The target, the Shigella flexneri biofilm regulator BssR: MFVDRQRIDLLNRLIDARVDLAAYVQLRKAKGYMSVSESNHLRDNFFKLNRELHDKSLRLNLHLDQEEWSALHHAEEALATAAVCLMSGHHDCPTVITVNADKLENCLMSLTLSIQSLQKHAMLEKA

The starting antibody Fv: VH: QVQLQESGPGLVKPSETLSLTCTVSGFSYDLVVFHWVRQAPGKGLEWLGVIDTDGTTYYNTPFTSRLTISVDTSKNQFSLKLSSVTAADTAVYYCARNDDDTIEHWGQGTLVTVSS VL: EIVLTQSPDFQSVTPKEKVTITCRASQSVSDDLHWYQQKPDQSPKLLIKHASKLESGIPSRFSGSGSGTDFTLTINSLEAEDAATYYCQQYKDLPFTFGQGTKLEIK

Backbone model:
Amino acid sequence: MFVDRQRIDLLNRLIDARVDLAAYVQLRKAKGYMSVSESNHLRDNFFKLNRELHDKSLRLNLHLDQEEWSALHHAEEALATAAVCLMSGHHDCPTVITVNADKLENCLMSLTLSIQSLQKHAMLEKA
Amino acid sequence: QVQLQESGPGLVKPSETLSLTCTVSGFSYDLVVFHWVRQAPGKGLEWLGVIDTDGTTYYNTPFTSRLTISVDTSKNQFSLKLSSVTAADTAVYYCARNDDDTIEHWGQGTLVTVSS
Amino acid sequence: EIVLTQSPDFQSVTPKEKVTITCRASQSVSDDLHWYQQKPDQSPKLLIKHASKLESGIPSRFSGSGSGTDFTLTINSLEAEDAATYYCQQYKDLPFTFGQGTKLEIK
């Protein structure tokens, strides 16, 4: 059914976002600062995915149960919070930014919890 | 079907490191999240932190300097280390698996006493 | 962090009575609040998730209500086996937190 394909595609995009956020956080903790260009690129991707998750027609088409709605809502909030964090840091010069690593780690774990829940429901549908 | 079992020494001396292992059986998924929660005798539940199977962690604020949670997926185990313990760390320690935004599959708990 | 305050801390109850336990959050948790039951020498057991959804296998005499900051667990006609300590837990934001607990005893 095409609803299952949309759900799987959404899950894969959330997993990709988690991977990108984890890599960013790892480098931020190691270096202490990051490129504004790459931070803005990641922010833009997170805002785009956040807007798709907020789309009312997508939510209606997926026919989500309460646990799936909760998981997507938490992912939506985590992506928005991370995106704001990626542009809200301190600049020692115009090309670098020092973002709040602890806030990004919170967002990363929140996104991870959302993905775990959605993976469980995808596995149940295959059975 | 999911079963968790805590193990480790029941007695730890002050200033030493408390070390516990949780062994998980039943299911194996690519990305799974586990919690540690403790309960001092006669007291309420205190959330300590989480880890996923990729090793990503988040710790409760009072424990960020003393707590280390780690995972060994080849053994289906995750571990807790709490350094510089005092009598205040005497508690029953639970491991649990996250399920649908809940702390649902709990181990039986293991009592750790900190005493000189 | 989000503080959860339960009321009462302790209640001694006659069987068959209706019991009400409240949980107040220091800030909105929407419906991301769960209720656990813990009997002596046992691990906590999930009763209600997302404020009002009864977990599979839990007797229908248990119910939950509320959203935002004010939540209620209700036991409709208490049974002797319901003597336990009850905890609310929020899942809205890390770090996750529990209420201080409400101990129910049978008269």

The site was helical, combining Arg18 with the stretches from Gln66 to Glu77 and Asp102 to His121. Hydrophobic Met109 and Leu113 lay among charged residues such as Glu67 and Lys120. Here, antibody residues carry VH or VL, unlabelled residues belong to BssR, and numbering is sequential along each chain. However plausible, all structures and binding effects described were computed, not measured.

Trial 1 applied VH p.Asp100Trp + VL p.Lys92Arg to the starting Fv, the initial working design. VH Asp100, in CDR-H3, touched Glu67 and Lys120 and hydrogen-bonded to Ser117 and His121; VL Lys92 formed a salt bridge with Glu77. With these changes in place, predicted engagement was worse than for the working design. No reliable pose emerged, but tryptophan may have been too bulky for that polar patch.

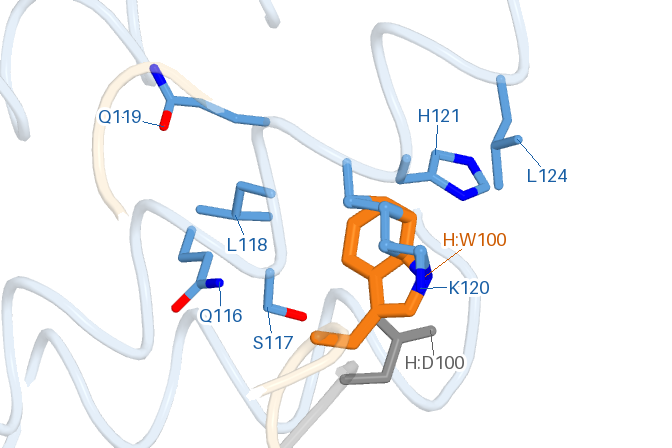
VH p.Asp100Trp with target Ser117, Lys120 and His121, showing the old side chain in gray, the new in orange and target residues in blue. These views use one predicted model apiece and draw its polar contacts as dashes; a bond that most other predictions lack is treated as absent in the text.

Trial 2 made VH p.Asn98Leu + VL p.His50Asn + VL p.Tyr91Phe. VH Asn98 touched Leu113 and hydrogen-bonded to Gln116, while VL His50 met Gln66 and VL Tyr91 met His74. Predicted affinity was compromised. The new contacts were uncertain, although leucine could not have supplied asparagine's side-chain hydrogen bond.

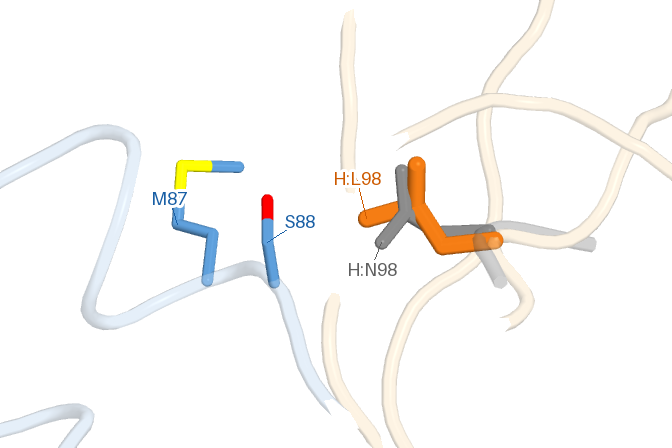
VH p.Asn98Leu with target Met87 and Ser88, the old binder overlaid on the new pose.

Trial 3 tested VH p.Val33Leu + VH p.Tyr58Phe. The valine rested against Leu113 and Gln116; the tyrosine lay across Glu105, Asn106 and Met109, hydrogen-bonding to Asn106. With this pair included, the binder was expected to underperform the working design. Its placement was unresolved, leaving crowding by leucine and loss of the hydroxyl as possible causes.

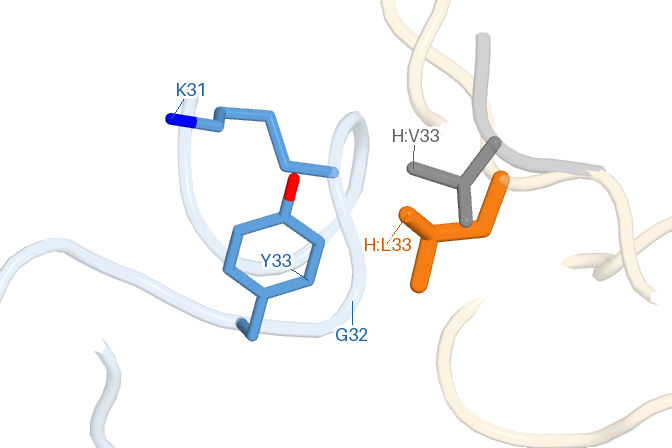
VH p.Val33Leu with target Lys31, Gly32 and Tyr33, the old binder overlaid on the new pose.

Trial 4 introduced VH p.Tyr29Asp + VL p.Asp31Lys, at residues that leaned on Met123 and grazed Gln66, respectively. BssR was predicted to be engaged about as well as by the working design, which was retained. Neither replacement made steady contact. Elsewhere, VH Leu31 gained a backbone hydrogen bond to Gln119 and VH Asp100 lost its bond to Ser117, so small shifts may have cancelled out.

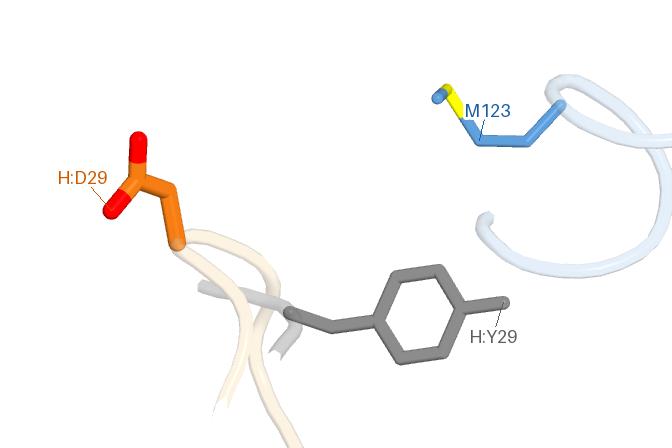
VH p.Tyr29Asp with target Met123.

Trial 5 combined VH p.Thr56Trp + VL p.Tyr91Leu. The threonine, in CDR-H2, sat against Leu108, and the tyrosine, in CDR-L3, against His74. Computed affinity fell. The binder had no dependable pose; perhaps tryptophan needed more room than the threonine's site offered.

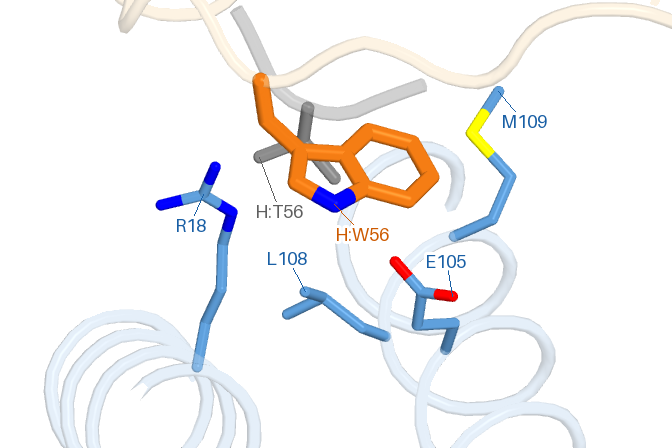
VH p.Thr56Trp with target Arg18, Glu105, Leu108 and Met109.

Trial 6 made VH p.Tyr29Asp + VH p.Leu31Ile + VL p.Asp32Leu. VH Tyr29 touched Met123, VH Leu31 contacted Arg18, Thr112 and Ile115, and VL Asp32 hydrogen-bonded to His74. Carrying these changes, the binder would probably underperform the working design, according to the prediction. Its contacts could not be assigned, but altered branching or the loss of a polar partner for His74 could have mattered.

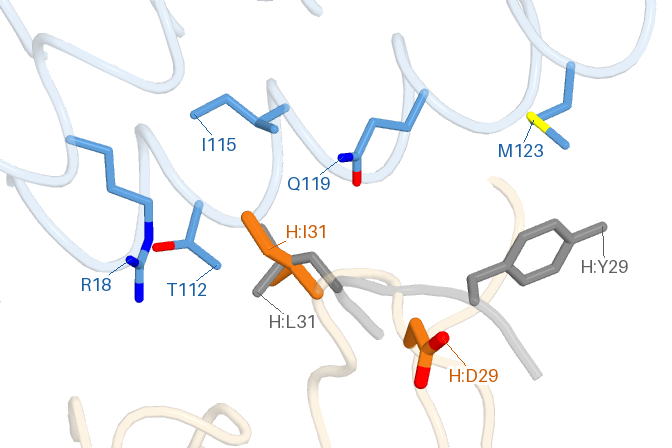
VH p.Leu31Ile + VH p.Tyr29Asp with target Arg18, Thr112, Ile115 and Met123.

Trial 7 tested VH p.Val50Ile + VH p.Tyr58His in CDR-H2. Both original residues touched Met109, and the tyrosine also reached Glu105 and Asn106. With the pair in place, modelled engagement was probably worse. The pose was uncertain, so a disturbed fit around Met109 remained a guess.

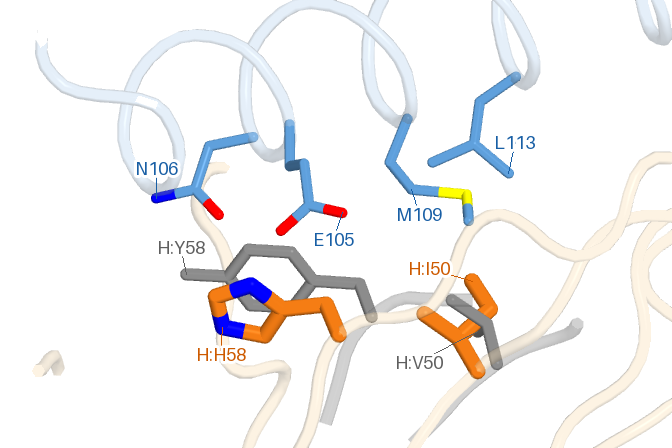
VH p.Tyr58His + VH p.Val50Ile with target Glu105, Asn106, Met109 and Leu113.

Trial 8 joined VH p.Leu31Ile + VH p.Asp100Ser + VL p.Tyr91Phe. The leucine met Arg18, Thr112 and Ile115, the aspartate bonded to Ser117 and His121, and the tyrosine touched His74. Predicted affinity was reduced. No trustworthy structure showed why, though serine may have been too short to replace the aspartate's bonds.

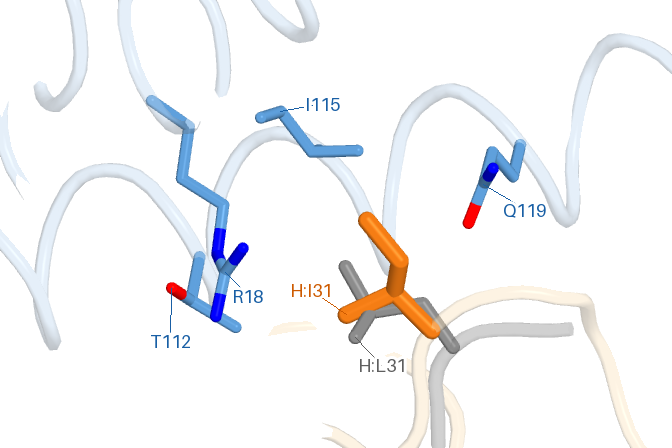
VH p.Leu31Ile with target Arg18, Thr112, Ile115 and Gln119.

Trial 9 introduced VH p.Asp101Ser + VL p.Lys49Arg + VL p.Asp93Gln. VH Asp101 only brushed Glu67, Ser70 and Ser117, as VL Asp93 did Asn106, while framework residue VL Lys49 formed a salt bridge with Glu67. With this set included, the binder was expected to trail the working design. It could not be placed reliably. Arginine kept the charge, but its different shape may have upset the salt bridge.

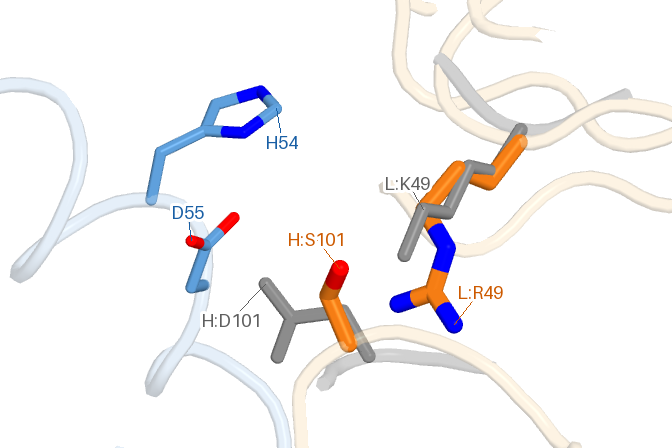
VH p.Asp101Ser + VL p.Lys49Arg with target His54 and Asp55, the old binder overlaid on the new pose.

Trial 10 combined VH p.Asp101Phe + VL p.Tyr91Met + VL p.Asp93Ser. The aspartates made the glancing contacts just described, and the tyrosine rested on His74. With these changes in place, BssR was predicted to be engaged far better, and this became the working design.

VH Phe101 nestled against Ala71, His74, Leu113 and Ser114, whereas neither new VL residue held a steady contact. VH Val33 gained a backbone hydrogen bond to Gln116, and VH Tyr58 lost its bond to Asn106. A ring spanning both helical stretches plausibly buried nonpolar surface that a carboxylate suited poorly, although its contribution was not separated from those of the VL changes.

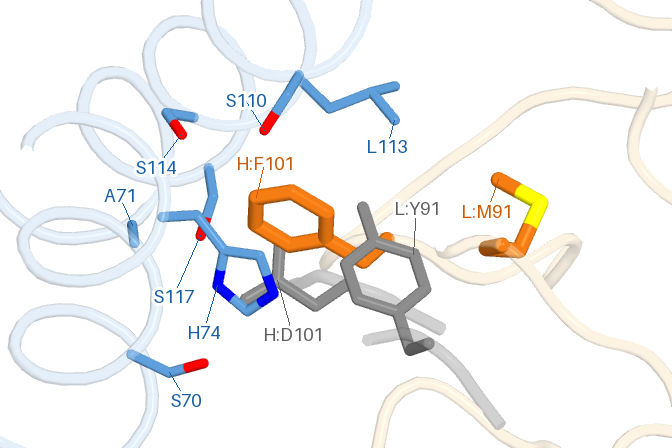
VH p.Asp101Phe + VL p.Tyr91Met with target Ala71, His74, Leu113 and Ser114.

Trial 11 made VH p.Tyr29Trp + VH p.Val33Phe + VH p.Asp100Tyr. VH Tyr29 now lacked steady contact, VH Val33 met Leu113 and Gln116, and VH Asp100 had a salt bridge to Lys120 alongside its hydrogen bonds. Computed affinity was severely compromised. No convincing pose was found; the larger aromatics may have crowded the interface, and tyrosine removed the charge that paired with Lys120.

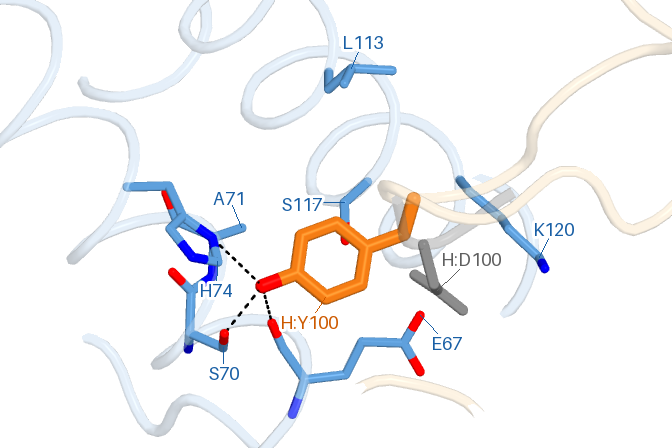
VH p.Asp100Tyr with target Glu67, His74, Ser117 and Lys120.

Trial 12 tested VH p.Asp54Val + VH p.Asp100Gln + VL p.Met91Val. The aspartates formed salt bridges with Arg18 and Lys120, respectively, and the methionine had no stable partner. With these changes included, the binder was predicted to outbind the working design, and replaced it.

VH Val54 just reached Arg18, VH Gln100 lay against Glu67 and Ser117, and VL Val91 grazed His74. VH Thr56 gained a hydrogen bond to Arg18, and VH Tyr58 recovered its bond to Asn106. These bonds may have helped offset the lost salt bridges, but the contacts did not clearly explain the gain.

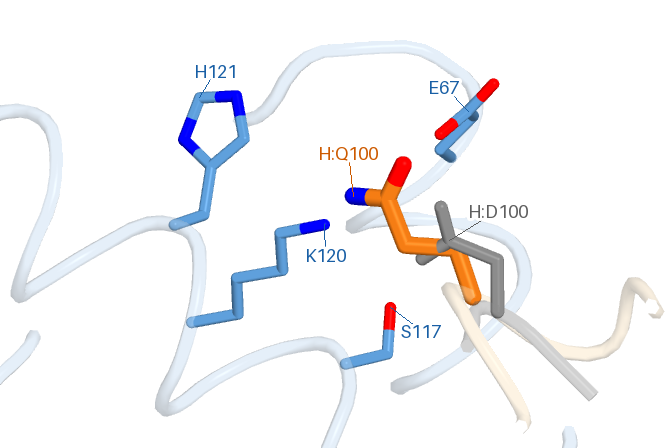
VH p.Asp100Gln with target Glu67, Ser117, Lys120 and His121.

Trial 13 introduced VH p.Val33Ile + VH p.Gln100Gly + VL p.Glu55Val. The valine touched Met109 and Leu113 and made a backbone hydrogen bond to Gln116, the glutamine met Glu67 and Ser117, and the glutamate had no steady contact. Predicted engagement was far worse than for the working design. VH Ile33 contacted Thr112 and Leu113 without the Gln116 bond, VH Gly100 only skimmed the surface, and VL Val55 found no lasting partner. CDR-H1 gained contacts around Gln119 to Met123 while CDR-H2 lost packing against Leu108, Met109 and Thr112, suggesting that the binder had shifted unfavorably.

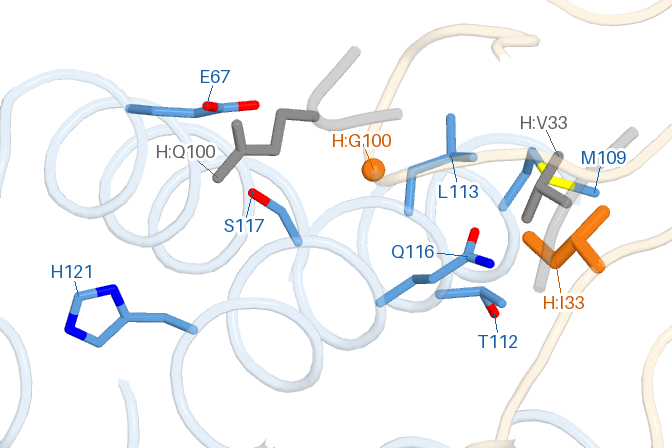
VH p.Val33Ile + VH p.Gln100Gly with target Glu67, Thr112, Leu113, Gln116 and Ser117.

Trial 14 joined VL p.Lys53Tyr + VL p.Leu94Ser + VL p.Phe96Leu. The lysine paired with Glu67, the leucine touched Met109 and made a backbone hydrogen bond to Asn106, and the phenylalanine covered Leu113. Predicted affinity dropped sharply. The new arrangement was uncertain, but giving up both a salt bridge and hydrophobic bulk was a likely cause.

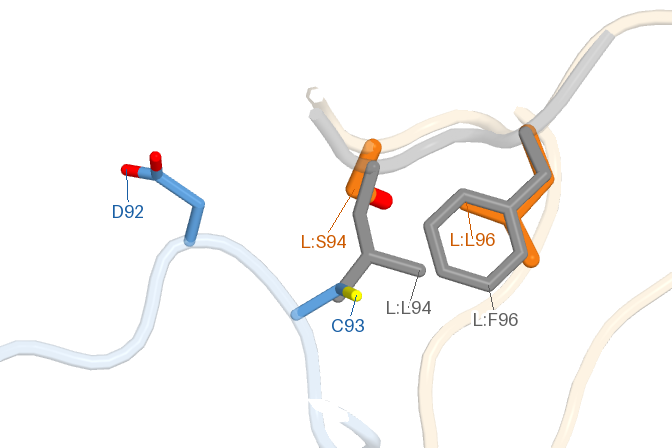
VL p.Leu94Ser + VL p.Phe96Leu with target Asp92 and Cys93, the old binder overlaid on the new pose.

Trial 15 made VH p.Gln100Asp + VL p.Asp31Lys. The glutamine lay against Glu67 and Ser117, and VL Asp31 brushed Gln66. With this pair included, the binder was expected to outbind the working design slightly, and both changes were kept. Restored VH Asp100 regained its hydrogen bonds to Ser117 and His121 and its salt bridge to Lys120, perhaps outweighing repulsion from nearby Glu67. VL Lys31 made no steady contact, but VL His50 gained a backbone hydrogen bond to Gln66, so either change could have contributed.

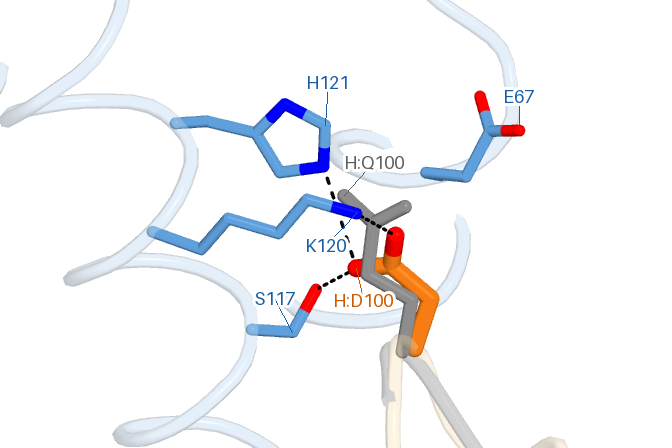
VH p.Gln100Asp with target Glu67, Ser117, Lys120 and His121.

The best design overall, predicted to bind far better than the start, carried VH p.Asp54Val + VH p.Asp101Phe + VL p.Asp31Lys + VL p.Tyr91Val + VL p.Asp93Ser: VH: QVQLQESGPGLVKPSETLSLTCTVSGFSYDLVVFHWVRQAPGKGLEWLGVIDTVGTTYYNTPFTSRLTISVDTSKNQFSLKLSSVTAADTAVYYCARNDDFTIEHWGQGTLVTVSS VL: EIVLTQSPDFQSVTPKEKVTITCRASQSVSKDLHWYQQKPDQSPKLLIKHASKLESGIPSRFSGSGSGTDFTLTINSLEAEDAATYYCQQVKSLPFTFGQGTKLEIK

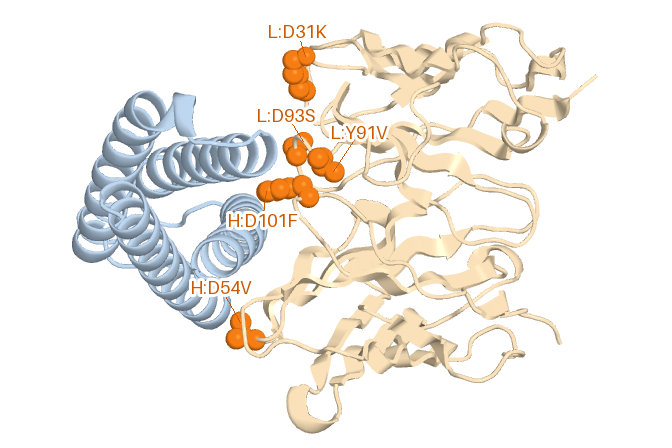
The whole final complex, with BssR in pale blue, the binder in pale orange and side chains that differ from the start as orange spheres.

The predictions favored a closely fitted hydrophobic center: VH Phe101 against Ala71, His74, Leu113 and Ser114, with VH Val33, VH Val50, VH Tyr58, VL Leu94 and VL Phe96 covering Met109 and Leu113. Around it, they favored matched polar partners: VH Asp52 and VH Thr56 for Arg18, VH Asn98 for Gln116, VH Asp99 and VH Asp100 for Lys120, VL Lys49 and VL Lys53 for Glu67, and VL Lys92 for Glu77. Glutamine was also tolerated at VH position 100, and neither an acid at VH position 54 nor a ring at VL position 91 was essential. They disfavored combinations that enlarged VH Val33, replaced VH Tyr58, put an aromatic or very small residue at VH position 100, or trimmed VL Leu94 and VL Phe96. Because changes always came in groups, each preference for a single position remained an inference.